# Antibody Fv mutants against ZapA

ZapA is a bacterial cell division protein. The site addressed here is a helical surface that mixes acidic side chains with hydrophobic patches.

Target sequence: MAEETQVVKVSIFGSEYPIRAGLSDEDYIREVAAFVDARMHEIQGAMKPSSTLKVAILAALNIADELLSTQVDRERLLSSHHEKITSLSDRLDDLLSQS

Starting Fv: VH: DVQLQESGPSLVKPSQTLSLTCSVTGDSVSYGRWSWIRKFPGNRLEYMGYVQLLDIKFYNPSLKSRISITRDTSKNQYYLDLNSVTTEDTATYYCANGYRGYWGQGTLVTVSA VL: DIVLTQSPATLSVTPGNSVSLSCRASQSVILFLHWYQQKSHESPRLLIKYASTRASGIPSRFRGRGRGTRFRLSINSVETEDFGMYFCQQDLYAPYTFGGGTKLEIK

This is the structural model for those sequences.
Amino acid sequence: MAEETQVVKVSIFGSEYPIRAGLSDEDYIREVAAFVDARMHEIQGAMKPSSTLKVAILAALNIADELLSTQVDRERLLSSHHEKITSLSDRLDDLLSQS
Amino acid sequence: DVQLQESGPSLVKPSQTLSLTCSVTGDSVSYGRWSWIRKFPGNRLEYMGYVQLLDIKFYNPSLKSRISITRDTSKNQYYLDLNSVTTEDTATYYCANGYRGYWGQGTLVTVSA
Amino acid sequence: DIVLTQSPATLSVTPGNSVSLSCRASQSVILFLHWYQQKSHESPRLLIKYASTRASGIPSRFRGRGRGTRFRLSINSVETEDFGMYFCQQDLYAPYTFGGGTKLEIK
Repeated sequence: MAEETQVVKVSIFGSEYPIRAGLSDEDYIREVAAFVDARMHEIQGAMKPSSTLKVAILAALNIADELLSTQVDRERLLSSHHEKITSLSDRLDDLLSQS
Repeated sequence: DVQLQESGPSLVKPSQTLSLTCSVTGDSVSYGRWSWIRKFPGNRLEYMGYVQLLDIKFYNPSLKSRISITRDTSKNQYYLDLNSVTTEDTATYYCANGYRGYWGQGTLVTVSA
Repeated sequence: DIVLTQSPATLSVTPGNSVSLSCRASQSVILFLHWYQQKSHESPRLLIKYASTRASGIPSRFRGRGRGTRFRLSINSVETEDFGMYFCQQDLYAPYTFGGGTKLEIK
């Protein structure tokens, strides 16, 4: 049978948006909308941008920075392992050259 | 490895400005969320505010007229200024990166005549 | 402001036993609830992020669960190094807030 859908109405920064989603997706859609709404209100309270478009752009930058900072942390973890391996190799080379 | 270290005075007189520096190594203060948090006597924690990408800033409304958070990307440092302190501002002050859970060791600041 | 209410305020346990700590939010924070441990004279240490994800290097005896307004931190087979303060923290709605803490102490 085809998957059933519904329209989920969410409020983001004072505007309502109808979103068509599967029946099991309603809670997820509402949570995503609530998160975006919270970040837009945070920007409005902090900076008071002159337009809703500017609020939305700043909120998007805020959210993207949160996401990309997680990826930078992963790259640092991988780099730290590489540096440890290299350090051990260098110490072995030093020991061998002293003999 | 990311390390954060607070520095500044441990004693400040009432009505003065409390100024602290957070020095960061192993990460850039140009991006990410760089926060100040304080712990009062009695184990109560208060989130003071942050600076983020493009100087997006947030200050706790309880501190809004007194607090300033700034950064210097060339030194890889960010700063707390808290104006007009009273004895109720006595606390341990932490700098922190909230996205990654890294905190400095904390610095106790006492406000006393 | 979102109030995080932690219970109990103090929890006494014999090492080897298991405990569960509660954090209740005054309104939904979805999954934006984190757990910190703070031992005497140390800075807070992130244990659990986003309700249930252990931070790097955190032993598997620490487990978080919950969503919305009710959250729990479980510690299976408490070790002597686990005694100290535990705080929940939310970062969905500014200003971000902390719970009042639960002191885990030896029985």

Heavy and light chain residues carry the prefixes H: and L:, and unprefixed residues belong to ZapA. Numbering is sequential along each chain rather than by an antibody scheme. Every structure and binding outcome below came from computation, not experiment.

In the starting model, the light chain lay mainly along Glu31 to Glu42, while the heavy chain reached from Glu42 across to Arg76. Each mutant was built on, and compared with, the best design so far, called the incumbent.

## H:Tyr50Ser + H:Tyr99Phe + L:Ile30Gln + L:Leu92Arg

This mutant scored below the starting design. Serine lost the hydrogen bond from H:Tyr50 (CDR-H2) to Glu42, and H:Phe99 (CDR-H3) kept Glu66 but let go of Asp65 and Ser69. L:Gln30 left Glu31, while L:Arg92 gave up leucine's fit against Phe35 and the backbone bond to Arg39. Any of these losses could have contributed.

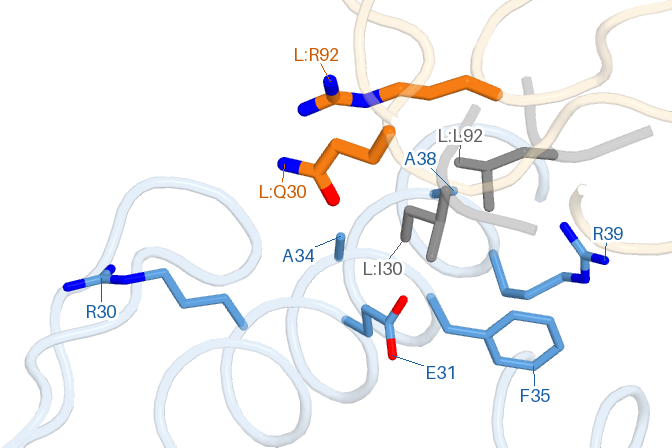
L:Leu92Arg and L:Ile30Gln near Glu31, Phe35 and Arg39, with old side chains gray, new ones orange and target residues blue. Throughout, dashed lines are the polar contacts of just the one model drawn; only those that persist from model to model count as bonds in the text.

## H:Leu53Lys + L:Ile30Asn + L:Tyr93Leu

A far weaker binder was predicted. The original residues had rested against Asp65, Glu31 and Ala38, respectively. The mutant could not be placed reliably on ZapA, so its contacts offered no explanation.

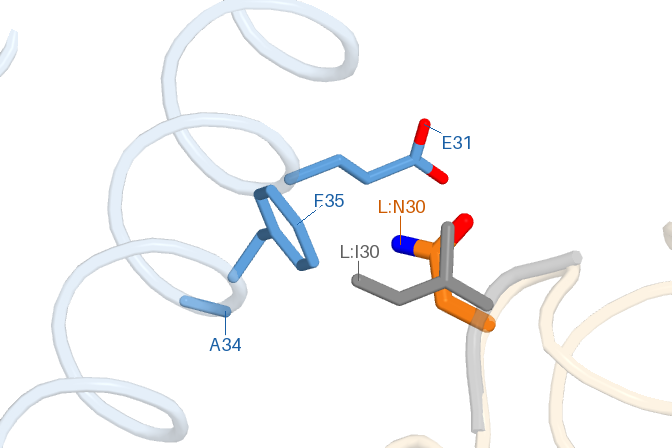
L:Ile30Asn, overlaid on the earlier pose, beside Glu31, Ala34 and Phe35.

## H:Gly32Gln + H:Arg100Trp + L:Ile30Leu

The prediction was essentially unchanged. H:Gln32 (CDR-H1) kept the backbone bond to Asp65 and added contact with Ser69, and L:Leu30 still met Glu31. H:Trp100 lay against Ser69 and Thr70, removing both a hydrogen bond to the Ser69 backbone and a positive charge near Arg76. Gains and losses may have cancelled.

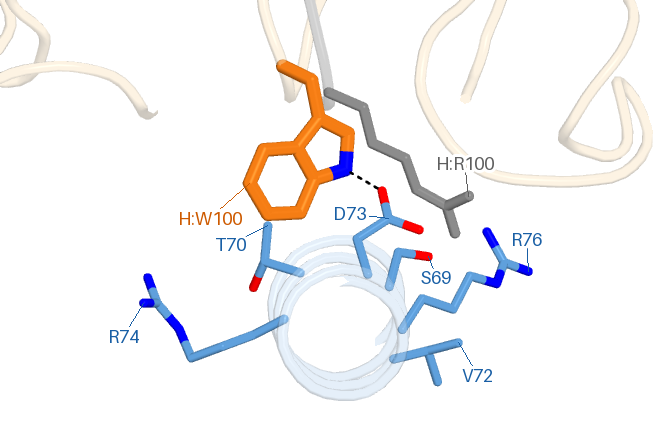
H:Arg100Trp among Ser69, Thr70, Asp73 and Arg76.

## H:Tyr31Ser + H:Leu53Phe

This pair scored level with the starting design. H:31 only grazed the target as either residue. H:Phe53 kept Asp65 and reached Leu61, as did neighbouring H:Leu54, but the extra hydrophobic contact brought no evident benefit.

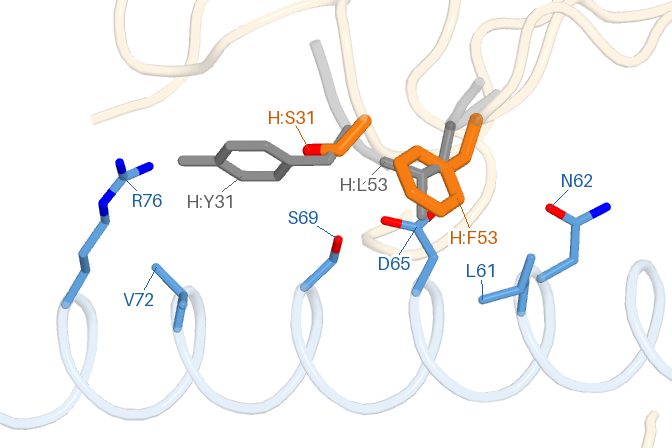
H:Leu53Phe and H:Tyr31Ser near Leu61, Asp65 and Ser69.

## H:Gly32Arg + H:Leu53Phe + L:Asp91Ser

The mutant came out ahead in the prediction and became the incumbent. H:Arg32 hydrogen-bonded to Ser69 in place of glycine's backbone bond to Asp65, and H:Phe53 again reached Leu61. L:Ser91 (CDR-L3) preserved the backbone bond to Arg39, while H:Arg33 no longer sat close to that like charge. Adding a positive charge and removing a negative one plausibly suited this acidic surface, though neither was tested alone.

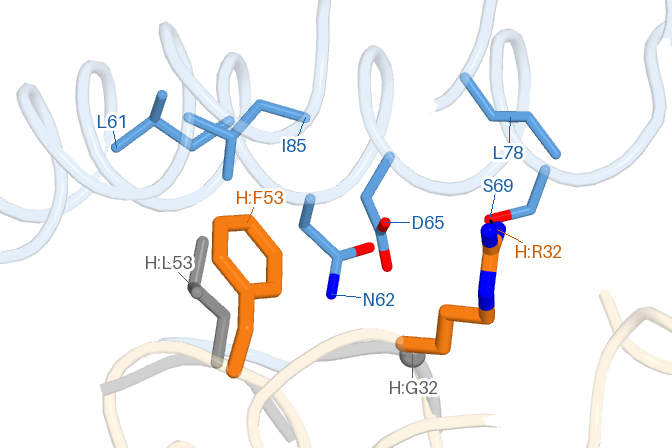
H:Leu53Phe and H:Gly32Arg near Leu61, Asp65 and Ser69, with the old binder overlaid on the new pose.

## H:Tyr31Leu + L:Ala94Asn

The prediction barely separated this mutant from the incumbent. H:31 had no lasting contact before or after, and L:Asn94 engaged Glu42 more loosely than alanine had. H:Arg33 lost its salt bridge to Glu42, but H:Phe58 settled against Glu42 and Ile43, perhaps compensating.

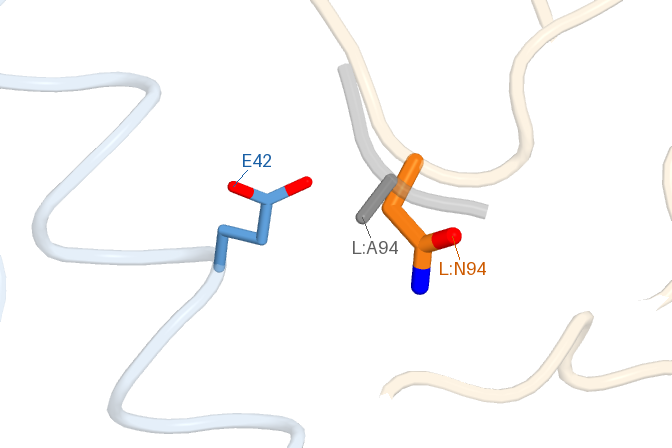
L:Ala94Asn beside Glu42.

## L:Phe32Leu + L:Tyr93Phe + L:Tyr96Phe

This combination scored far below the incumbent. L:Leu32 (CDR-L1) still met Phe35, and L:Phe93 still met Ala38. The clearest change was at L:96, where removing the hydroxyl ended the hydrogen bond to Glu42. A carboxylate enclosed in an interface needs donors, making this a likely cost.

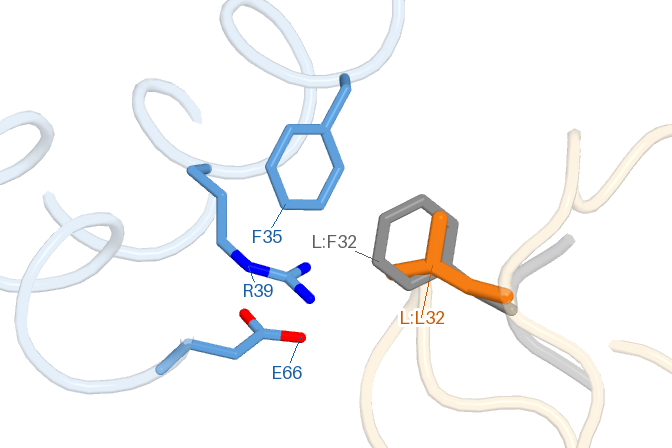
L:Phe32Leu with Phe35, Arg39 and Glu66.

## H:Arg33Val + H:Ile56Val + L:Ala94Tyr

Predicted binding stayed about the same. H:Val33 gave up the Glu42 salt bridge, and the shorter H:Val56 kept Met47 but lost Ile43. L:Tyr94 lay against Glu42, H:Phe58 gained Glu42 and Ile43, and framework L:Lys49 paired with Asp73. The H:Arg33 salt bridge thus appeared replaceable.

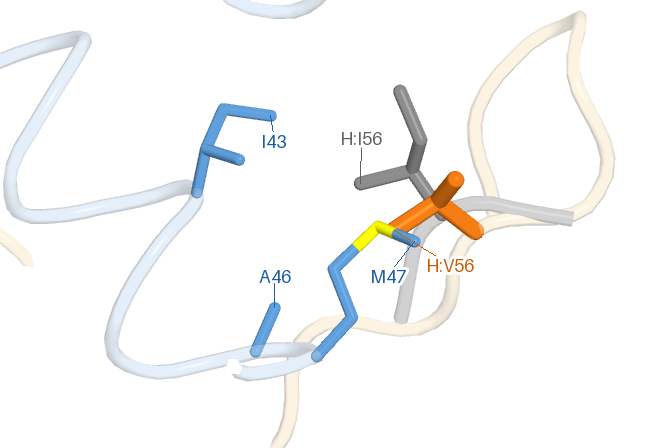
H:Ile56Val beside Ile43, Ala46 and Met47.

## H:Arg32Lys + L:Phe32Trp + L:Ala94Leu + L:Tyr96Thr

The mutant was expected to be a much weaker binder. H:Lys32 lost the Ser69 hydrogen bond, and L:Thr96 fell short of Glu42. L:Leu94 kept contact with Glu42, and L:Trp32 retained Phe35 while adding a bond to Glu66. That gain was not enough, possibly because Glu42 had again lost a tyrosine donor.

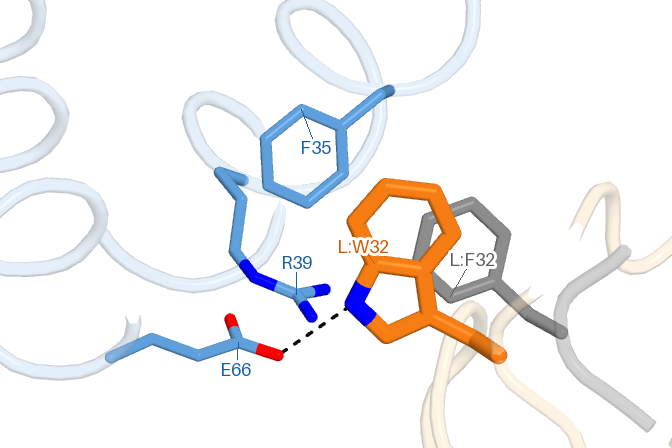
L:Phe32Trp with Phe35, Arg39 and Glu66.

## H:Arg32Asp + H:Tyr50Leu + L:Tyr93Ala

This set came out behind in the prediction, with a shifted pose. H:Leu50 lost Glu42, as serine had, and L:Ala93 lost Ala38. H:Asp32 made a backbone bond to Asp65 and touched Ser69, but brought negative charge to an already acidic patch. The results at H:50 suggested that Glu42 favored a tyrosine on this side too.

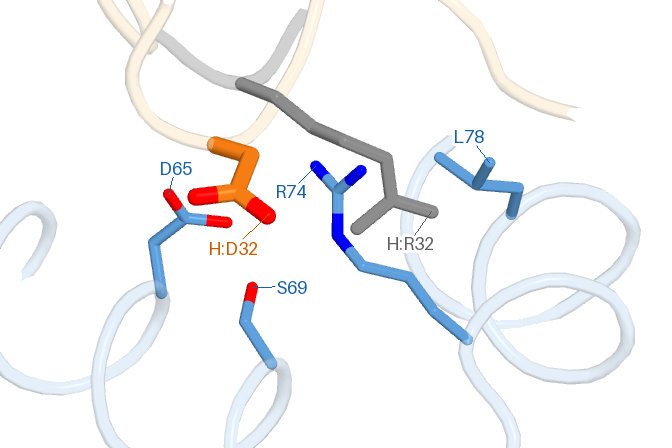
H:Arg32Asp near Asp65 and Ser69.

## H:Ile56Ser + H:Tyr99His + L:Tyr93Phe + L:Tyr96Phe

The prediction put this mutant far behind. H:Ser56 only skimmed the hydrophobic Ile43 and Met47, and H:His99 loosened tyrosine's hold on Glu66 and Ser69. L:Phe93 kept Ala38, but L:Phe96 again could not hydrogen-bond to Glu42. H:Gln52 also lost its bonds to Asn62 and Asp65, so the damage was probably spread widely.

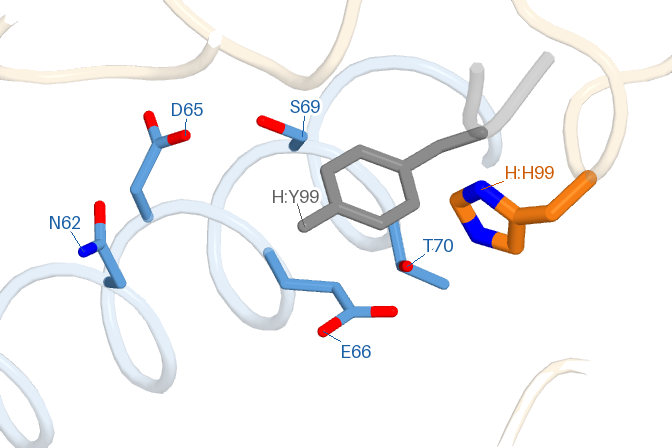
H:Tyr99His near Asp65, Glu66, Ser69 and Thr70.

## H:Tyr50Glu + H:Ile56Val + L:Tyr50His

Weaker binding was predicted. H:Glu50 replaced a hydrogen bond to Glu42 with a like charge. L:His50 (CDR-L2) lost the tyrosine's bond to Glu66 and its contact with Thr70. H:Val56 retained both Ile43 and Met47, leaving the tyrosine replacements as the likelier causes.

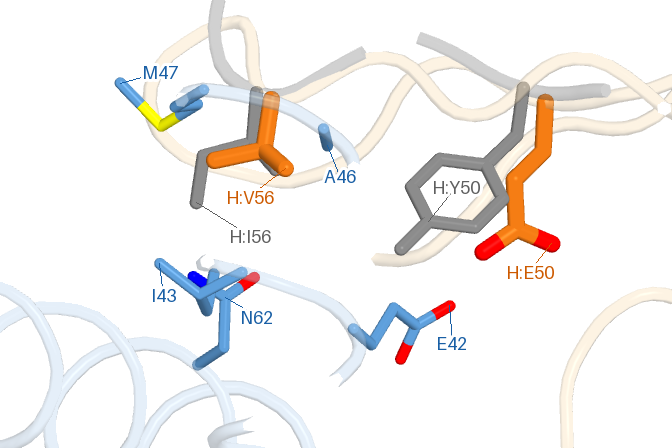
H:Ile56Val and H:Tyr50Glu near Glu42, Ile43, Met47 and Asn62.

## H:Tyr99Arg + L:Phe32Tyr + L:Ser91Trp

This mutant scored far below the incumbent. H:Arg99 formed a salt bridge with Glu66 and L:Tyr32 stayed on Phe35, but the pose moved and L:Tyr50 lost Glu66. L:Trp91 no longer made the backbone bond to Arg39, perhaps because its ring was too bulky there.

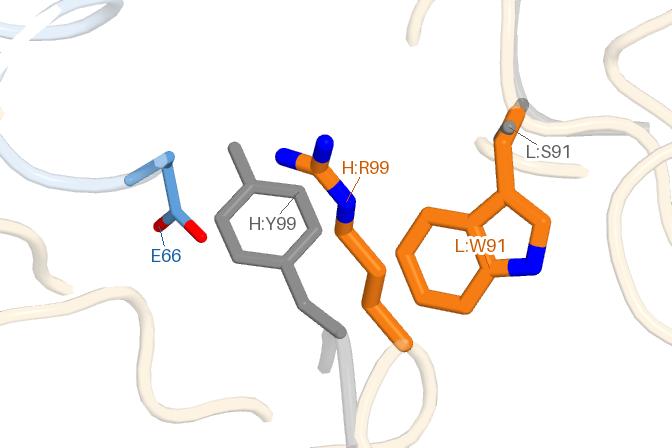
H:Tyr99Arg and L:Ser91Trp with Glu66, the old binder overlaid on the new pose.

## H:Arg32Lys + L:Ile30Leu + L:Leu92Pro + L:Tyr93Thr

A much weaker binder was expected, and no dependable pose emerged. The replaced residues had contacted Ser69, Glu31, Phe35, Ala38 and Arg39. Proline may have distorted the CDR-L3 backbone that bonded to Arg39, but without a pose this remained conjecture.

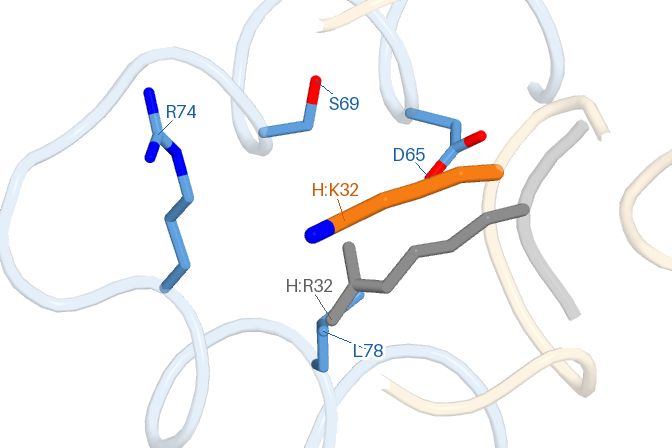
H:Arg32Lys near Asp65 and Ser69.

## L:Phe32Tyr + L:Tyr50His + L:Leu92Met

These mutations came out far behind in the prediction. L:Tyr32 kept Phe35, and L:Met92 kept Phe35 and the Arg39 bond while trading Ala38 for Ala34. L:His50 again lost Glu66 and Thr70, and L:Ser91 lost its bond to Arg39. Histidine was probably too short to stand in for tyrosine.

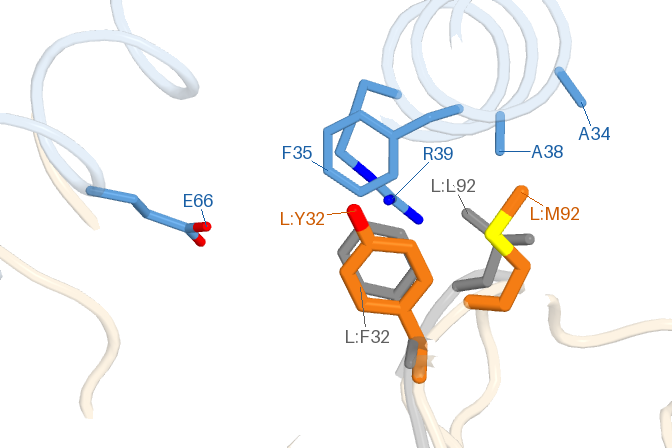
L:Leu92Met and L:Phe32Tyr near Ala34, Phe35, Ala38 and Arg39.

## H:Leu54Phe + H:Asp55Gly + H:Ile56Leu + H:Lys57Ile

This CDR-H2 mutant scored above the incumbent and replaced it. H:Phe54 extended leucine's Leu61 contact to Leu58 and Asn62, and H:Leu56 added Ala46 to Ile43 and Met47. H:55 stayed clear of the target and H:57 still only brushed Ala46. Fuller coverage of the hydrophobic patch may have outweighed the loss of the H:Arg33 salt bridge and of H:Phe53's contact with Leu61.

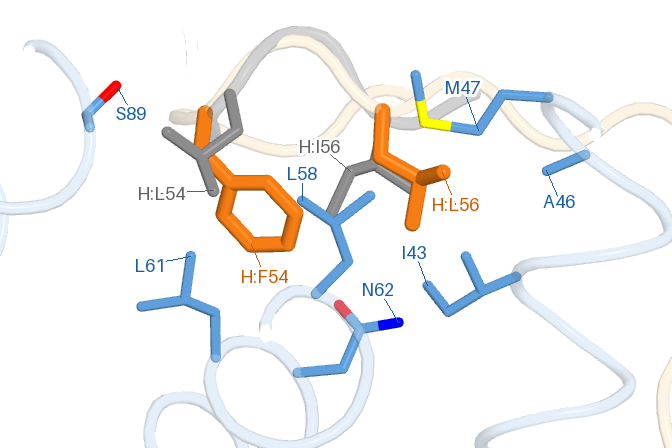
H:Ile56Leu and H:Leu54Phe against Ile43, Ala46, Met47, Leu58 and Leu61.

## H:Tyr31Thr + H:Phe53Val + L:Tyr50Asn + L:Ala94Ile

Predicted binding fell far below that of the new incumbent. H:Thr31 stayed off the target, H:Val53 kept Asp65 and L:Ile94 kept Glu42. L:Asn50, like histidine, lost Glu66 and Thr70. The pose shifted and H:Phe54 left Leu58 and Asn62, consistent with L:Tyr50 helping to hold the Fv in place.

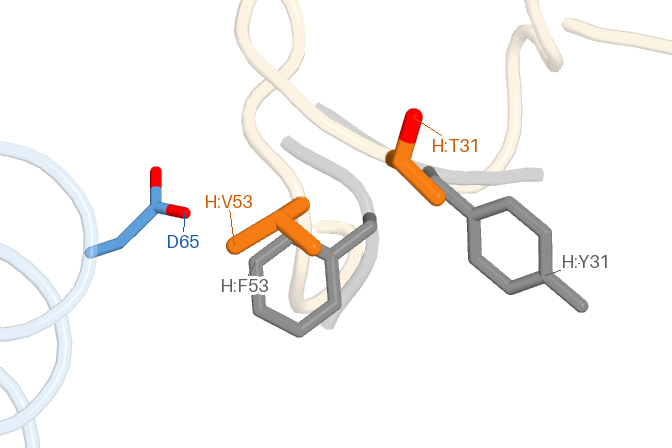
H:Phe53Val and H:Tyr31Thr with Asp65, the old binder overlaid on the new pose.

## H:Tyr31Ser + L:Ser91Thr

This mutant was expected to be a stronger binder and became the incumbent. H:Ser31 made no lasting contact, and L:Thr91 kept the backbone bond to Arg39. H:Tyr99 gained Asp65, while H:Phe54 lost Asn62. These small changes did not clearly explain the gain.

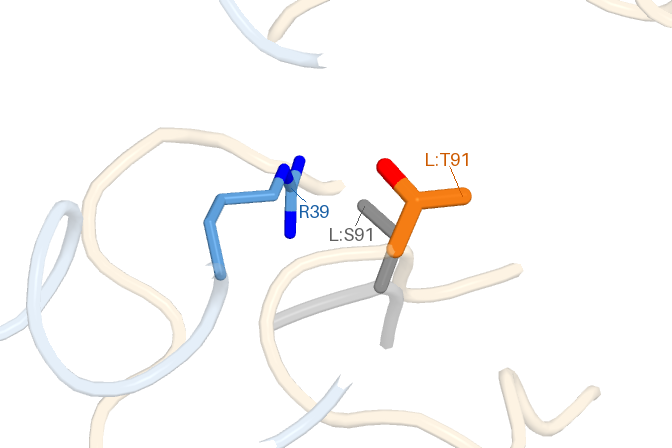
L:Ser91Thr beside Arg39.

## Final design

The last incumbent was the best overall, scoring far above the start with a confidently modelled interface. It carried H:Tyr31Ser + H:Gly32Arg + H:Leu53Phe + H:Leu54Phe + H:Asp55Gly + H:Ile56Leu + H:Lys57Ile + L:Asp91Thr.

Final Fv: VH: DVQLQESGPSLVKPSQTLSLTCSVTGDSVSSRRWSWIRKFPGNRLEYMGYVQFFGLIFYNPSLKSRISITRDTSKNQYYLDLNSVTTEDTATYYCANGYRGYWGQGTLVTVSA VL: DIVLTQSPATLSVTPGNSVSLSCRASQSVILFLHWYQQKSHESPRLLIKYASTRASGIPSRFRGRGRGTRFRLSINSVETEDFGMYFCQQTLYAPYTFGGGTKLEIK

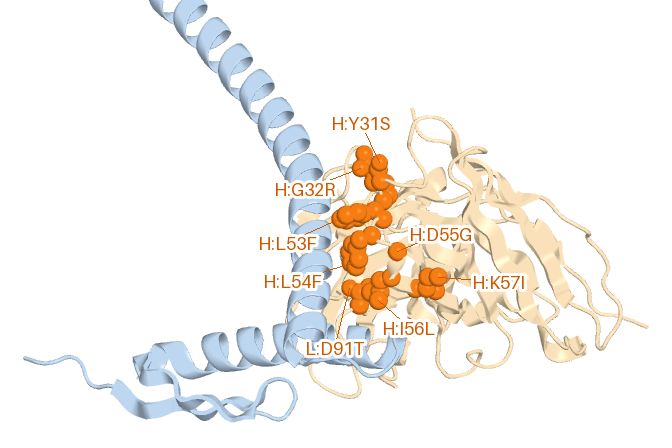
The final complex, with ZapA pale blue, the Fv pale orange and side chains that differ from the start as orange spheres.

## What ZapA wants from a binder

Because mutations came in groups, preferences at single positions are inferred. The predictions favored tyrosines around the central acids: H:Tyr50 and L:Tyr96 donating hydrogen bonds to Glu42, L:Tyr50 donating one to Glu66, and H:Tyr99 lying across Asp65, Glu66 and Ser69. Every mutant that replaced one of these fell behind, even when it added a salt bridge.

They also favored large hydrophobic side chains at H:54 and H:56, covering Leu58, Leu61, Ile43 and Ala46, together with L:Phe32, L:Leu92 and L:Tyr93 over Phe35 and Ala38. A small, neutral serine or threonine suited L:91, whose backbone bonded to Arg39. H:Gln52 served Asn62 and Asp65, while framework L:Arg67 and L:Lys49 paired with Glu31 and Asp73 at the edges.

H:31, H:33 and L:94 tolerated some variation. The predictions argued against acidic residues facing Glu42 or Asp65, bulk at L:91, proline at L:92, and any loss of the tyrosine hydroxyls that met Glu42 and Glu66.